Changing an antibody Fv against a bacterial plasmid stabilization protein

The target was a bacterial plasmid stabilization protein: MPQIELHPEAAIEVEETVSWYEEKVKGLGLEFLNEFENVLQKITHSPNFWLKYKFGTYRFFLHRFPYAVIYRKGKKKVQVIAVMHLHRKPFYWKRR

The starting Fv, with each chain numbered sequentially from its first residue: VH: EVQLQQSGPELVKPGASVKMSCKASGYPFEYFATHWVKQKPGQGLEWIGYIMLIFSIIKYNEKFKGKATLTSDKSSSTAYMELSSLTSEDSAVYYCARLAYTSYWGQGTLVTVSA VL: DIVMTQSPATLSVTPGDRVSLSCRASQSVGNNFHWYRQKSHESPRLLIKYASQLHSGIPSRFSGSGSGSDFTLSINSVEPEDVGVYYCQNYYDGTVTFGSGTKLEIK

Predicted complex (target, then binder):
């Protein structure tokens, strides 16, 4: 089973997003976390070739939240390089 | 309510080590970085590093590698910082903080290194 | 390494004055940039987040502006309670940097 690693900038994006949703509605940040964790499970357990994106990455959209997980997948590791709000500048994560 | 409660002041001798704590409440501790910040008397804020438990991420300011060691405990929602080989330059107030989107700060732990 | 230089180092003012505090980064740092005030013997208090967003509970006389490497905190009409040391802070490429600080005092 591949290990999941988060780029430090991606980890910061997660905690900033959780903080933002919690300030808007108590409990909503936890719902975001639950969905994010479900995406990580799907990324590690499923073939991802349909999710191929740009610059050697894959992209998986969250369902309820306007975010996508940008990641690289190898034989032993999945590296999450961004947890991107869909309205951000495309490919701001490119040099990660 | 988000709170960060730090351990009490420490008076220690040069060459010793000290370990201080930062107990978090009111949020899912394991998903947030706990930052540590040094402030010598009458001086500015100096970032030491952070620890984020859920993803096993620990990041240090290069200046503090070898001086500070960050750990945490999920079951008690507590972050720890140990300072080793203490000198008078380590005498300071040490804060823990959560800095994502907004900020929450502990009250600070005063460390005094005295011969 | 990013260095954040605040100016002036000390600012002496009369209540009611309009003041501006400057923070300059040694390179462009984006907008993950914040302003704090620290009163004597207290923890820092967040004033402005993401360069220009007023934090909840902070009086509207405070405002922030700037981007890239040059940032400004403005106080439209200084009140005696505004004395303290003001710090800028950024987060860039996995590290946090605080500015050198500006001490605000009343004449």
């Amino acid at each position: 089973m591949p290990q999941i690693e988060l780029h430090p900038e991606a980890a910061i994006e997660v905690e900033e997003t959780v903080s933002w949703y919690e300030e808007k509605v108590k409990g909503l940040g936890l719902e975001f976390l639950n969905e994010f964790e479900n995406v990580l499970q799907k990324i590690t357990h499923s073939p991802n070739f349909w999710l191929k994106y740009k610059f050697g990455t894959y992209r998986f959209f969250l369902h309820r939240f306007p975010y996508a997980v940008i990641y690289r997948k190898g034989k032993k590791k999945v590296q999450v390089i961004a947890v991107m709000h869909l309205h951000r500048k495309p490919f701001y994560w490119k040099r990660r | 309510e988000v709170q960060l409660q730090q351990s009490g002041p420490e008076l220690v001798k040069p060459g010793a080590s000290v370990k201080m704590s930062c107990k978090a409440s009111g949020y899912p501790f394991e998903y947030f970085a706990t930052h540590w910040v040094k402030q010598k008397p009458g001086q500015g804020l100096e970032w030491i590093g952070y620890i984020m438990l859920i993803f096993s991420i620990i990041k240090y300011n290069e200046k503090f590698k070898g001086k500070a060691t960050l750990t945490s405990d999920k079951s008690s929602s507590t972050a720890y910082m140990e300072l080793s080989s203490l000198t008078s330059e380590d005498s300071a107030v040490y804060y823990c903080a959560r800095l994502a989107y907004t900020s929450y700060w502990g009250q600070g732990t005063l460390v005094t290194v005295s011969a | 390494d990013i260095v954040m230089t605040q100016s002036p180092a000390t600012l002496s003012v009369t209540p009611g004055d309009r003041v501006s505090l400057s923070c300059r980064a040694s390179q462009s740092v984006g907008n993950n940039f914040h302003w704090y005030r620290q009163k004597s013997h207290e923890s820092p208090r967040l004033l402005i987040k993401y360069a220009s967003q007023l934090h909840s509970g902070i009086p509207s006389r405070f405002s922030g502006s700037g981007s890239g490497s040059d940032f400004t905190l403005s106080i439209n009409s200084v009140e005696p309670e505004d004395v303290g040391v003001y710090y800028c802070q950024n987060y860039y490429d996995g590290t946090v940097t605080f500015g050198s600080g500006t001490k605000l005092e009343i004449k």

All the structures here, and the effect of every change, were predicted by computer rather than measured.

1. Heavy P28I, in CDR-H1, ranked about level with the starting design and was not kept. Isoleucine rested against target Leu30, as proline had. Heavy Tyr31, Ile54 and Phe55 picked up nonpolar contacts, but Tyr31 lost both its packing and its hydrogen bond with target Glu37. The gains and losses may simply have cancelled.

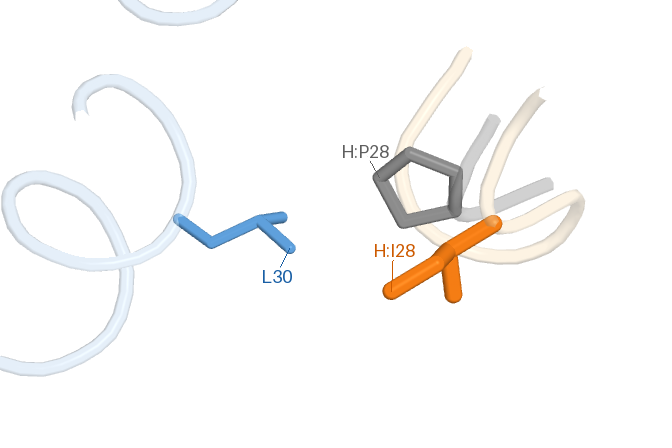
Heavy P28I beside target Leu30, with the old side chain in gray, the new one in orange and target residues in blue. Dashes in these pictures mark polar contacts in a single prediction; some don't hold up in repeat predictions, and the text doesn't count them.

2. Heavy F55V, in CDR-H2, ranked higher and became the best design so far. Phenylalanine had packed against target Leu6, while valine touched both Leu6 and Ala11. Heavy Ile57 also reached target Pro8, although light Asn32 lost its hydrogen bond to target Glu16. With these neighbors, the smaller side chain probably let the loop settle more snugly.

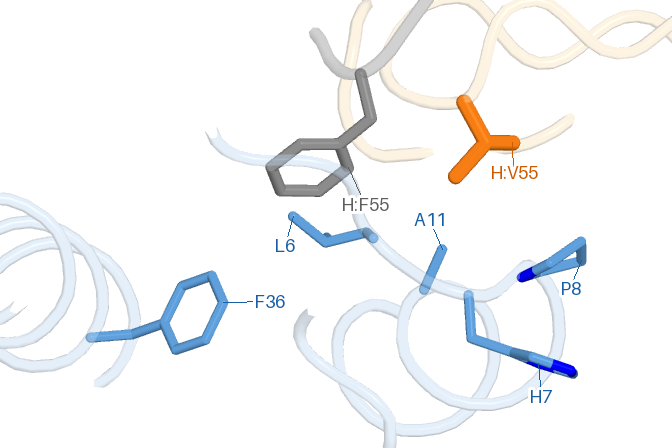
Heavy F55V with target Leu6, His7, Pro8, Ala11 and Phe36.

3. Combining heavy Y31W, F32Y and V55L gave a design that ranked far lower. In CDR-H1, Trp31 added target Leu30 to the Leu33 and Glu37 contacts of tyrosine, but lost the hydrogen bond to Glu37. Tyr32 stayed against target Glu15 and Val18, and Leu55 extended to target Val14. The pose shifted, costing heavy Pro28, Met52 and Ile57 a contact each. Three enlarged side chains may have been too much to accommodate together.

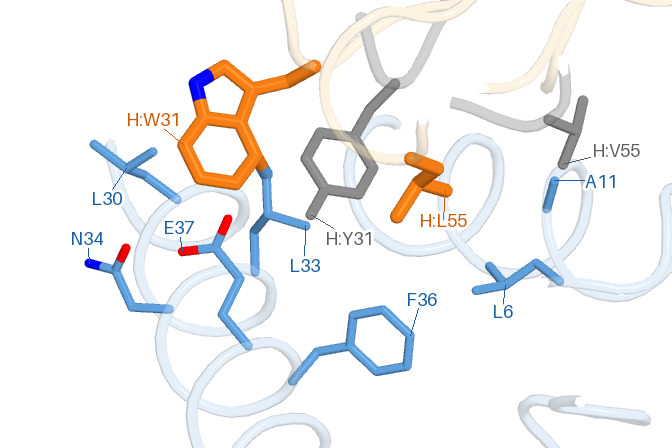
Heavy Y31W and V55L with target Leu6, Ala11, Leu30, Leu33, Phe36 and Glu37.

4. With heavy L99N, light K49E and light Y91W, the design fell far below the best design so far. No reliable pose emerged, so only the old contacts offered clues. Heavy Leu99 (CDR-H3) and light Tyr91 (CDR-L3) had only grazed the target, but light Lys49, in the framework, had formed a salt bridge with target Glu23. Putting a negative charge there was a plausible cause, though the other changes could also have disturbed the loops.

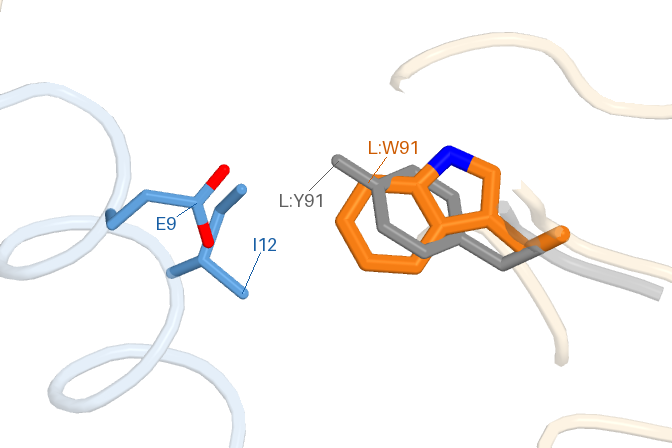
Light Y91W, laid onto the earlier design's pose, with target Glu9 and Ile12.

5. Heavy Y31M and F32M together also ranked much lower. Met31 held on to target Leu33 but lost Glu37, which tyrosine had both packed against and hydrogen bonded to. Met32 touched target Glu15 and Val18, just as phenylalanine had. Methionine is flexible and has no hydroxyl, so the pair probably gave up firm aromatic packing along with the hydrogen bond.

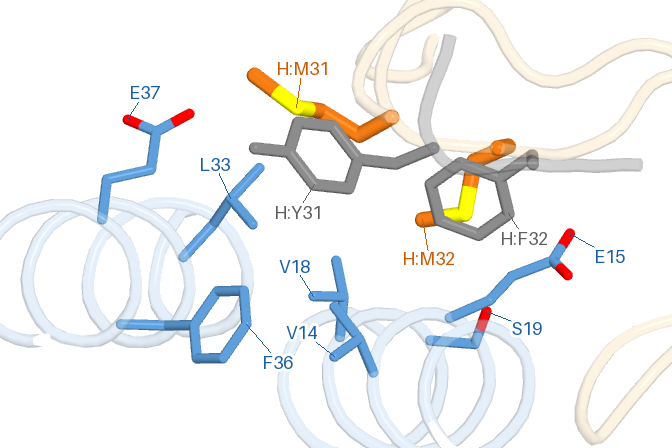
Heavy Y31M and F32M with target Glu15, Val18, Leu33 and Glu37.

6. A design carrying heavy V55Y, A100S and Y101R ranked lower. Tyr55 touched the same target residues as valine. In CDR-H3, Ser100 kept target Glu15 but lost alanine's packing on Glu16 and its backbone hydrogen bond to Ser19. Arg101 still lay along target Ser19, Trp20 and Glu23, but without the hydrogen bonds that Tyr101 had made to Glu16 and Glu23. A looser CDR-H3 seemed the likeliest explanation.

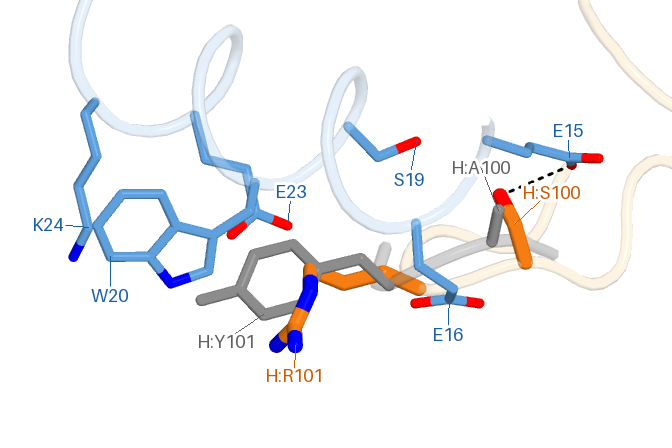
Heavy Y101R and A100S with target Glu15, Glu16, Ser19, Trp20 and Glu23.

7. Heavy Y31N with A33K dropped far down the ranking. The complex could not be modelled with confidence. Asparagine was probably too short and polar to replace tyrosine against target Leu33 and Glu37. Lysine might seem a good partner for target Glu15, but heavy Ala33 had already been close enough to bond to it through the backbone, so a long side chain may have had no room.

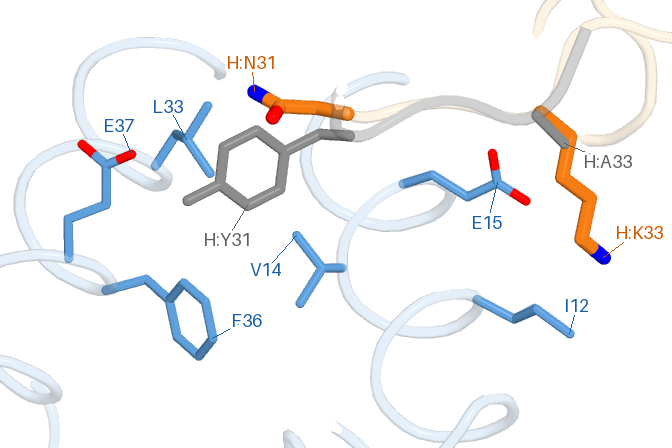
Heavy Y31N and A33K, laid onto the earlier design's pose, with target Glu15, Leu33 and Glu37.

8. Pairing heavy Y101R with light Y91S gave a lower-ranking design. This time Arg101 formed salt bridges with target Glu16 and Glu23 in place of tyrosine's hydrogen bonds. However, heavy Arg98 and Ala100 both lost their hydrogen bonds to target Ser19, and light Ser91 lost tyrosine's faint contact with target Glu9 and Ile12. The new charge pairs apparently did not make up for those losses.

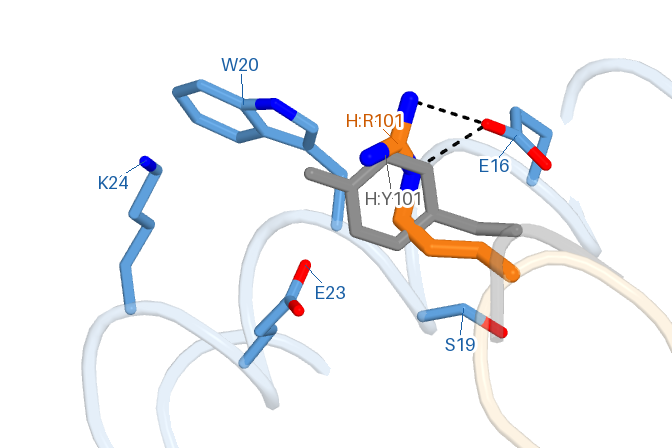
Heavy Y101R with target Glu16, Ser19, Trp20 and Glu23.

9. Heavy F32Y and R98K, both conservative changes, ranked far lower together. Tyr32 retained target Glu15 and Val18 and added Ser19, while Lys98 hydrogen bonded to Ser19 as arginine had. These contacts did not explain the size of the drop, and neither change was tested alone.

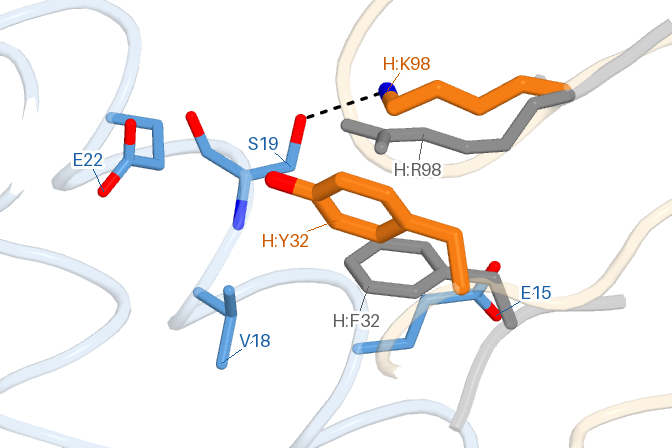
Heavy F32Y and R98K with target Glu15, Val18, Ser19 and Glu22.

10. The design with heavy Y101P and light Q53E ranked far below the best design so far. Its placement on the target was uncertain. Tyr101 had covered target Ser19, Trp20 and Glu23 and made a backbone hydrogen bond to Glu16. Proline has neither that reach nor a backbone NH, and could have bent the loop. Light Gln53, in CDR-L2, had made no consistent contact, but glutamate there added negative charge to a binder facing an acidic surface.

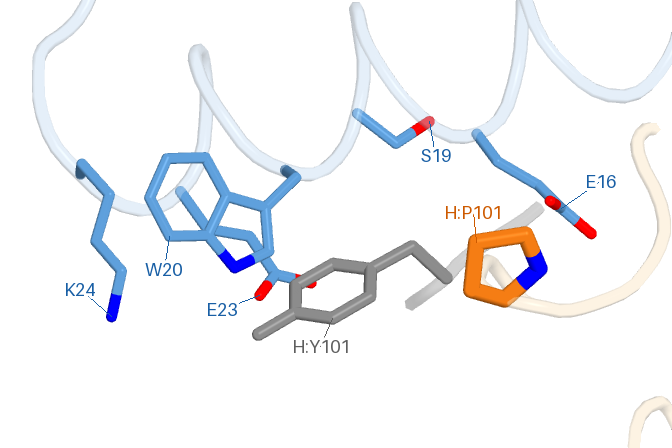
Heavy Y101P with target Glu16, Ser19, Trp20 and Glu23.

11. Heavy A33S with light S56M ranked higher, and both changes were carried forward alongside heavy F55V. Ser33 kept alanine's backbone hydrogen bond to target Glu15 and added a second through its hydroxyl, at little cost in bulk. In CDR-L2, Met56 packed against target Glu23, which serine had only brushed. Either change, or both, could have produced the gain.

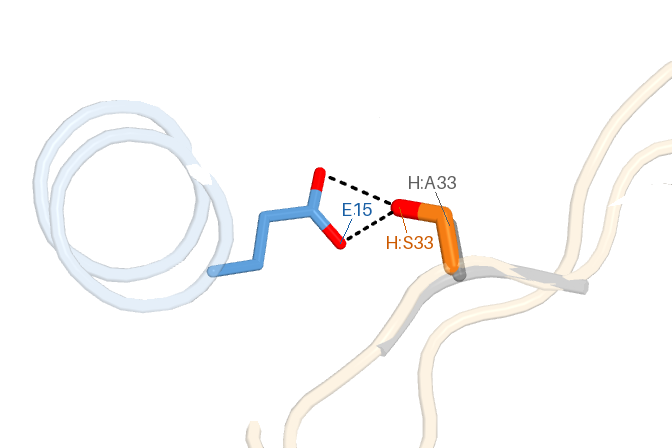
Heavy A33S beside target Glu15.

12. Heavy V55F, which restored the original residue, ranked far lower. The ring kept target Leu6 and traded Ala11 for Val14 and Phe36, but the pose moved. Heavy Tyr101 lost its backbone hydrogen bond to target Glu16, and light Asp93 came close to the like-charged target Glu9. As in design 2, valine seemed the better fit while the surrounding residues stayed as they were.

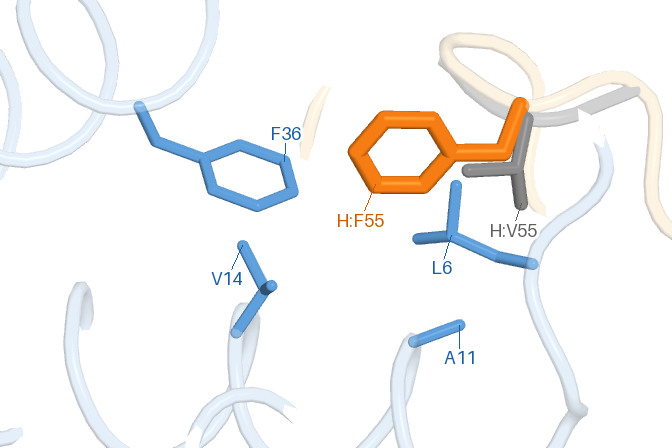
Heavy V55F, with the old binder laid onto the new pose, beside target Leu6, Ala11, Val14 and Phe36.

13. Heavy I54R, heavy V55F and light N32R together ranked higher, and all three entered the best design so far. Heavy Ile54 had hardly touched the target, whereas Arg54 formed a salt bridge with target Glu37. In CDR-L1, Asn32 had lacked a stable contact, but Arg32 formed salt bridges with target Glu9 and Glu16 and packed against Ile12. Phe55 now sat among target Ile4, Leu6, Phe36 and Leu40, though heavy Met52 and Ala100 lost contacts. Since V55F alone had ranked far lower, one or both arginines evidently made the difference, perhaps by holding the Fv where the ring could fit.

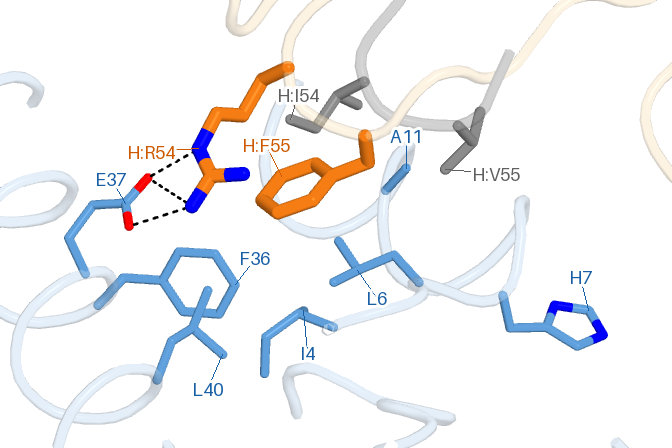
Heavy V55F and I54R with target Ile4, Leu6, Ala11, Phe36, Glu37 and Leu40.

14. On its own, heavy R54Y lowered the ranking. Tyrosine packed against target Leu33 and Glu37 and replaced the salt bridge to Glu37 with a hydrogen bond. Nearby, heavy Pro28, Tyr31 and Phe55 lost packing with target Leu33, Glu37 and Ile4, respectively. This single change supported a real role for Arg54, probably through its charge and the room it left its neighbors.

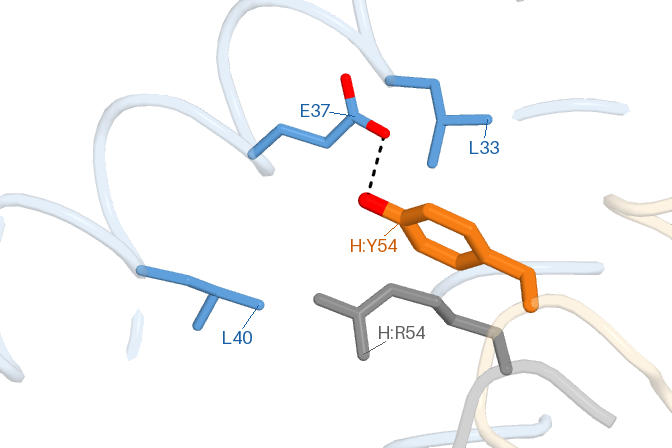
Heavy R54Y with target Leu33, Glu37 and Leu40.

15. Heavy Y101K plus light R32L also came out lower. Lys101 still lay along target Ser19, Trp20 and Glu23, but tyrosine's hydrogen bond to Glu23 was gone, and heavy Thr102 made one instead. Light Leu32 only skimmed target Ile12 and Glu16 and could form neither of arginine's salt bridges. Losing those bridges was the most visible cost, although the lysine may have contributed.

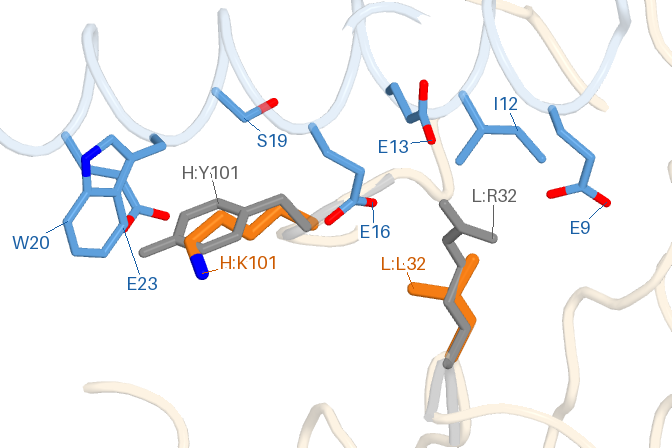
Heavy Y101K and light R32L with target Glu9, Ile12, Glu16, Ser19, Trp20 and Glu23.

16. Heavy F32L, S33G and F55M produced a design that ranked much lower. Leu32 kept phenylalanine's contacts with target Glu15 and Val18, but Gly33 retained only the backbone hydrogen bond to Glu15. Met55 touched target Leu6 alone, giving up Ile4, Phe36 and Leu40. New contacts from heavy Tyr50 to Glu15 apparently could not offset the thinner packing and the missing serine hydroxyl.

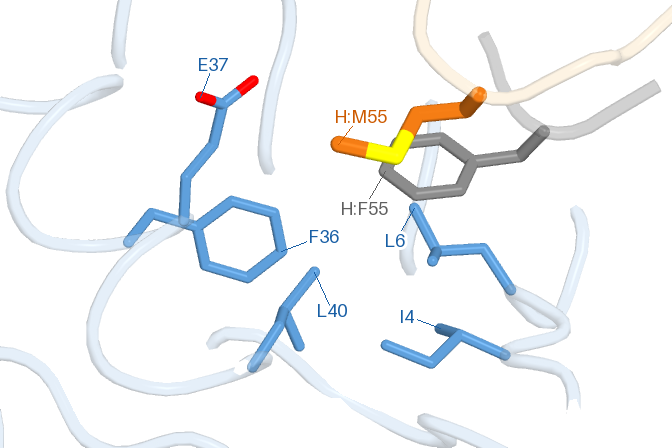
Heavy F55M with target Ile4, Leu6, Phe36 and Leu40.

The best design overall was design 13, which ranked far higher than the start and had a confidently predicted interface. It carried heavy A33S and I54R and light N32R and S56M, with heavy position 55 back at phenylalanine.

Its sequence was: VH: EVQLQQSGPELVKPGASVKMSCKASGYPFEYFSTHWVKQKPGQGLEWIGYIMLRFSIIKYNEKFKGKATLTSDKSSSTAYMELSSLTSEDSAVYYCARLAYTSYWGQGTLVTVSA VL: DIVMTQSPATLSVTPGDRVSLSCRASQSVGNRFHWYRQKSHESPRLLIKYASQLHMGIPSRFSGSGSGSDFTLSINSVEPEDVGVYYCQNYYDGTVTFGSGTKLEIK

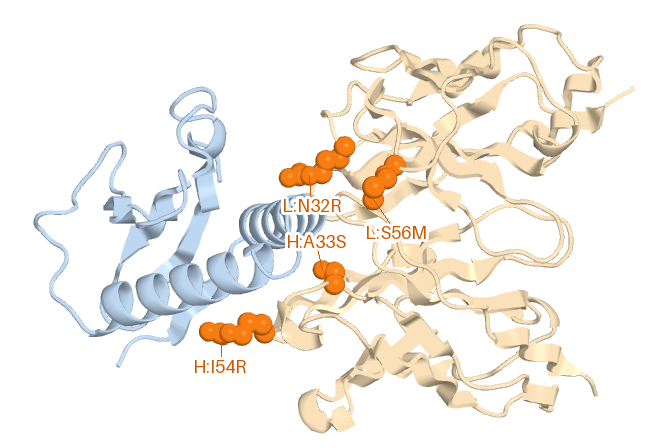
The final complex, with the target in pale blue, the binder in pale orange and side chains that differ from the start as orange spheres.

On this largely helical, glutamate-rich site, the predictions favored well-placed positive charges and hydrogen bond donors. Heavy Arg54 paired with target Glu37, light Arg32 with Glu9 and Glu16, and light Lys49 with Glu23, which light Met56 also packed against. A small donor, heavy Ser33, suited target Glu15, and heavy Arg98 bonded to Ser19.

They also favored keeping three aromatic residues: heavy Tyr31 on target Leu33 and Glu37, heavy Phe32 on Glu15 and Val18, and heavy Tyr101 along Glu16, Ser19, Trp20 and Glu23. Every design that replaced one ranked lower, though always with other changes present. Heavy position 55 did best with a hydrophobic side chain matched to its context: valine before the two arginines arrived, while phenylalanine worked alongside them against target Ile4, Leu6, Phe36 and Leu40.

With the same caution about combined changes, the predictions argued against adding acidic residues, a long side chain at heavy 33, proline or a positive charge at heavy 101, and enlarging several side chains at once. Extra contacts helped little when they came at the expense of a neighbor's.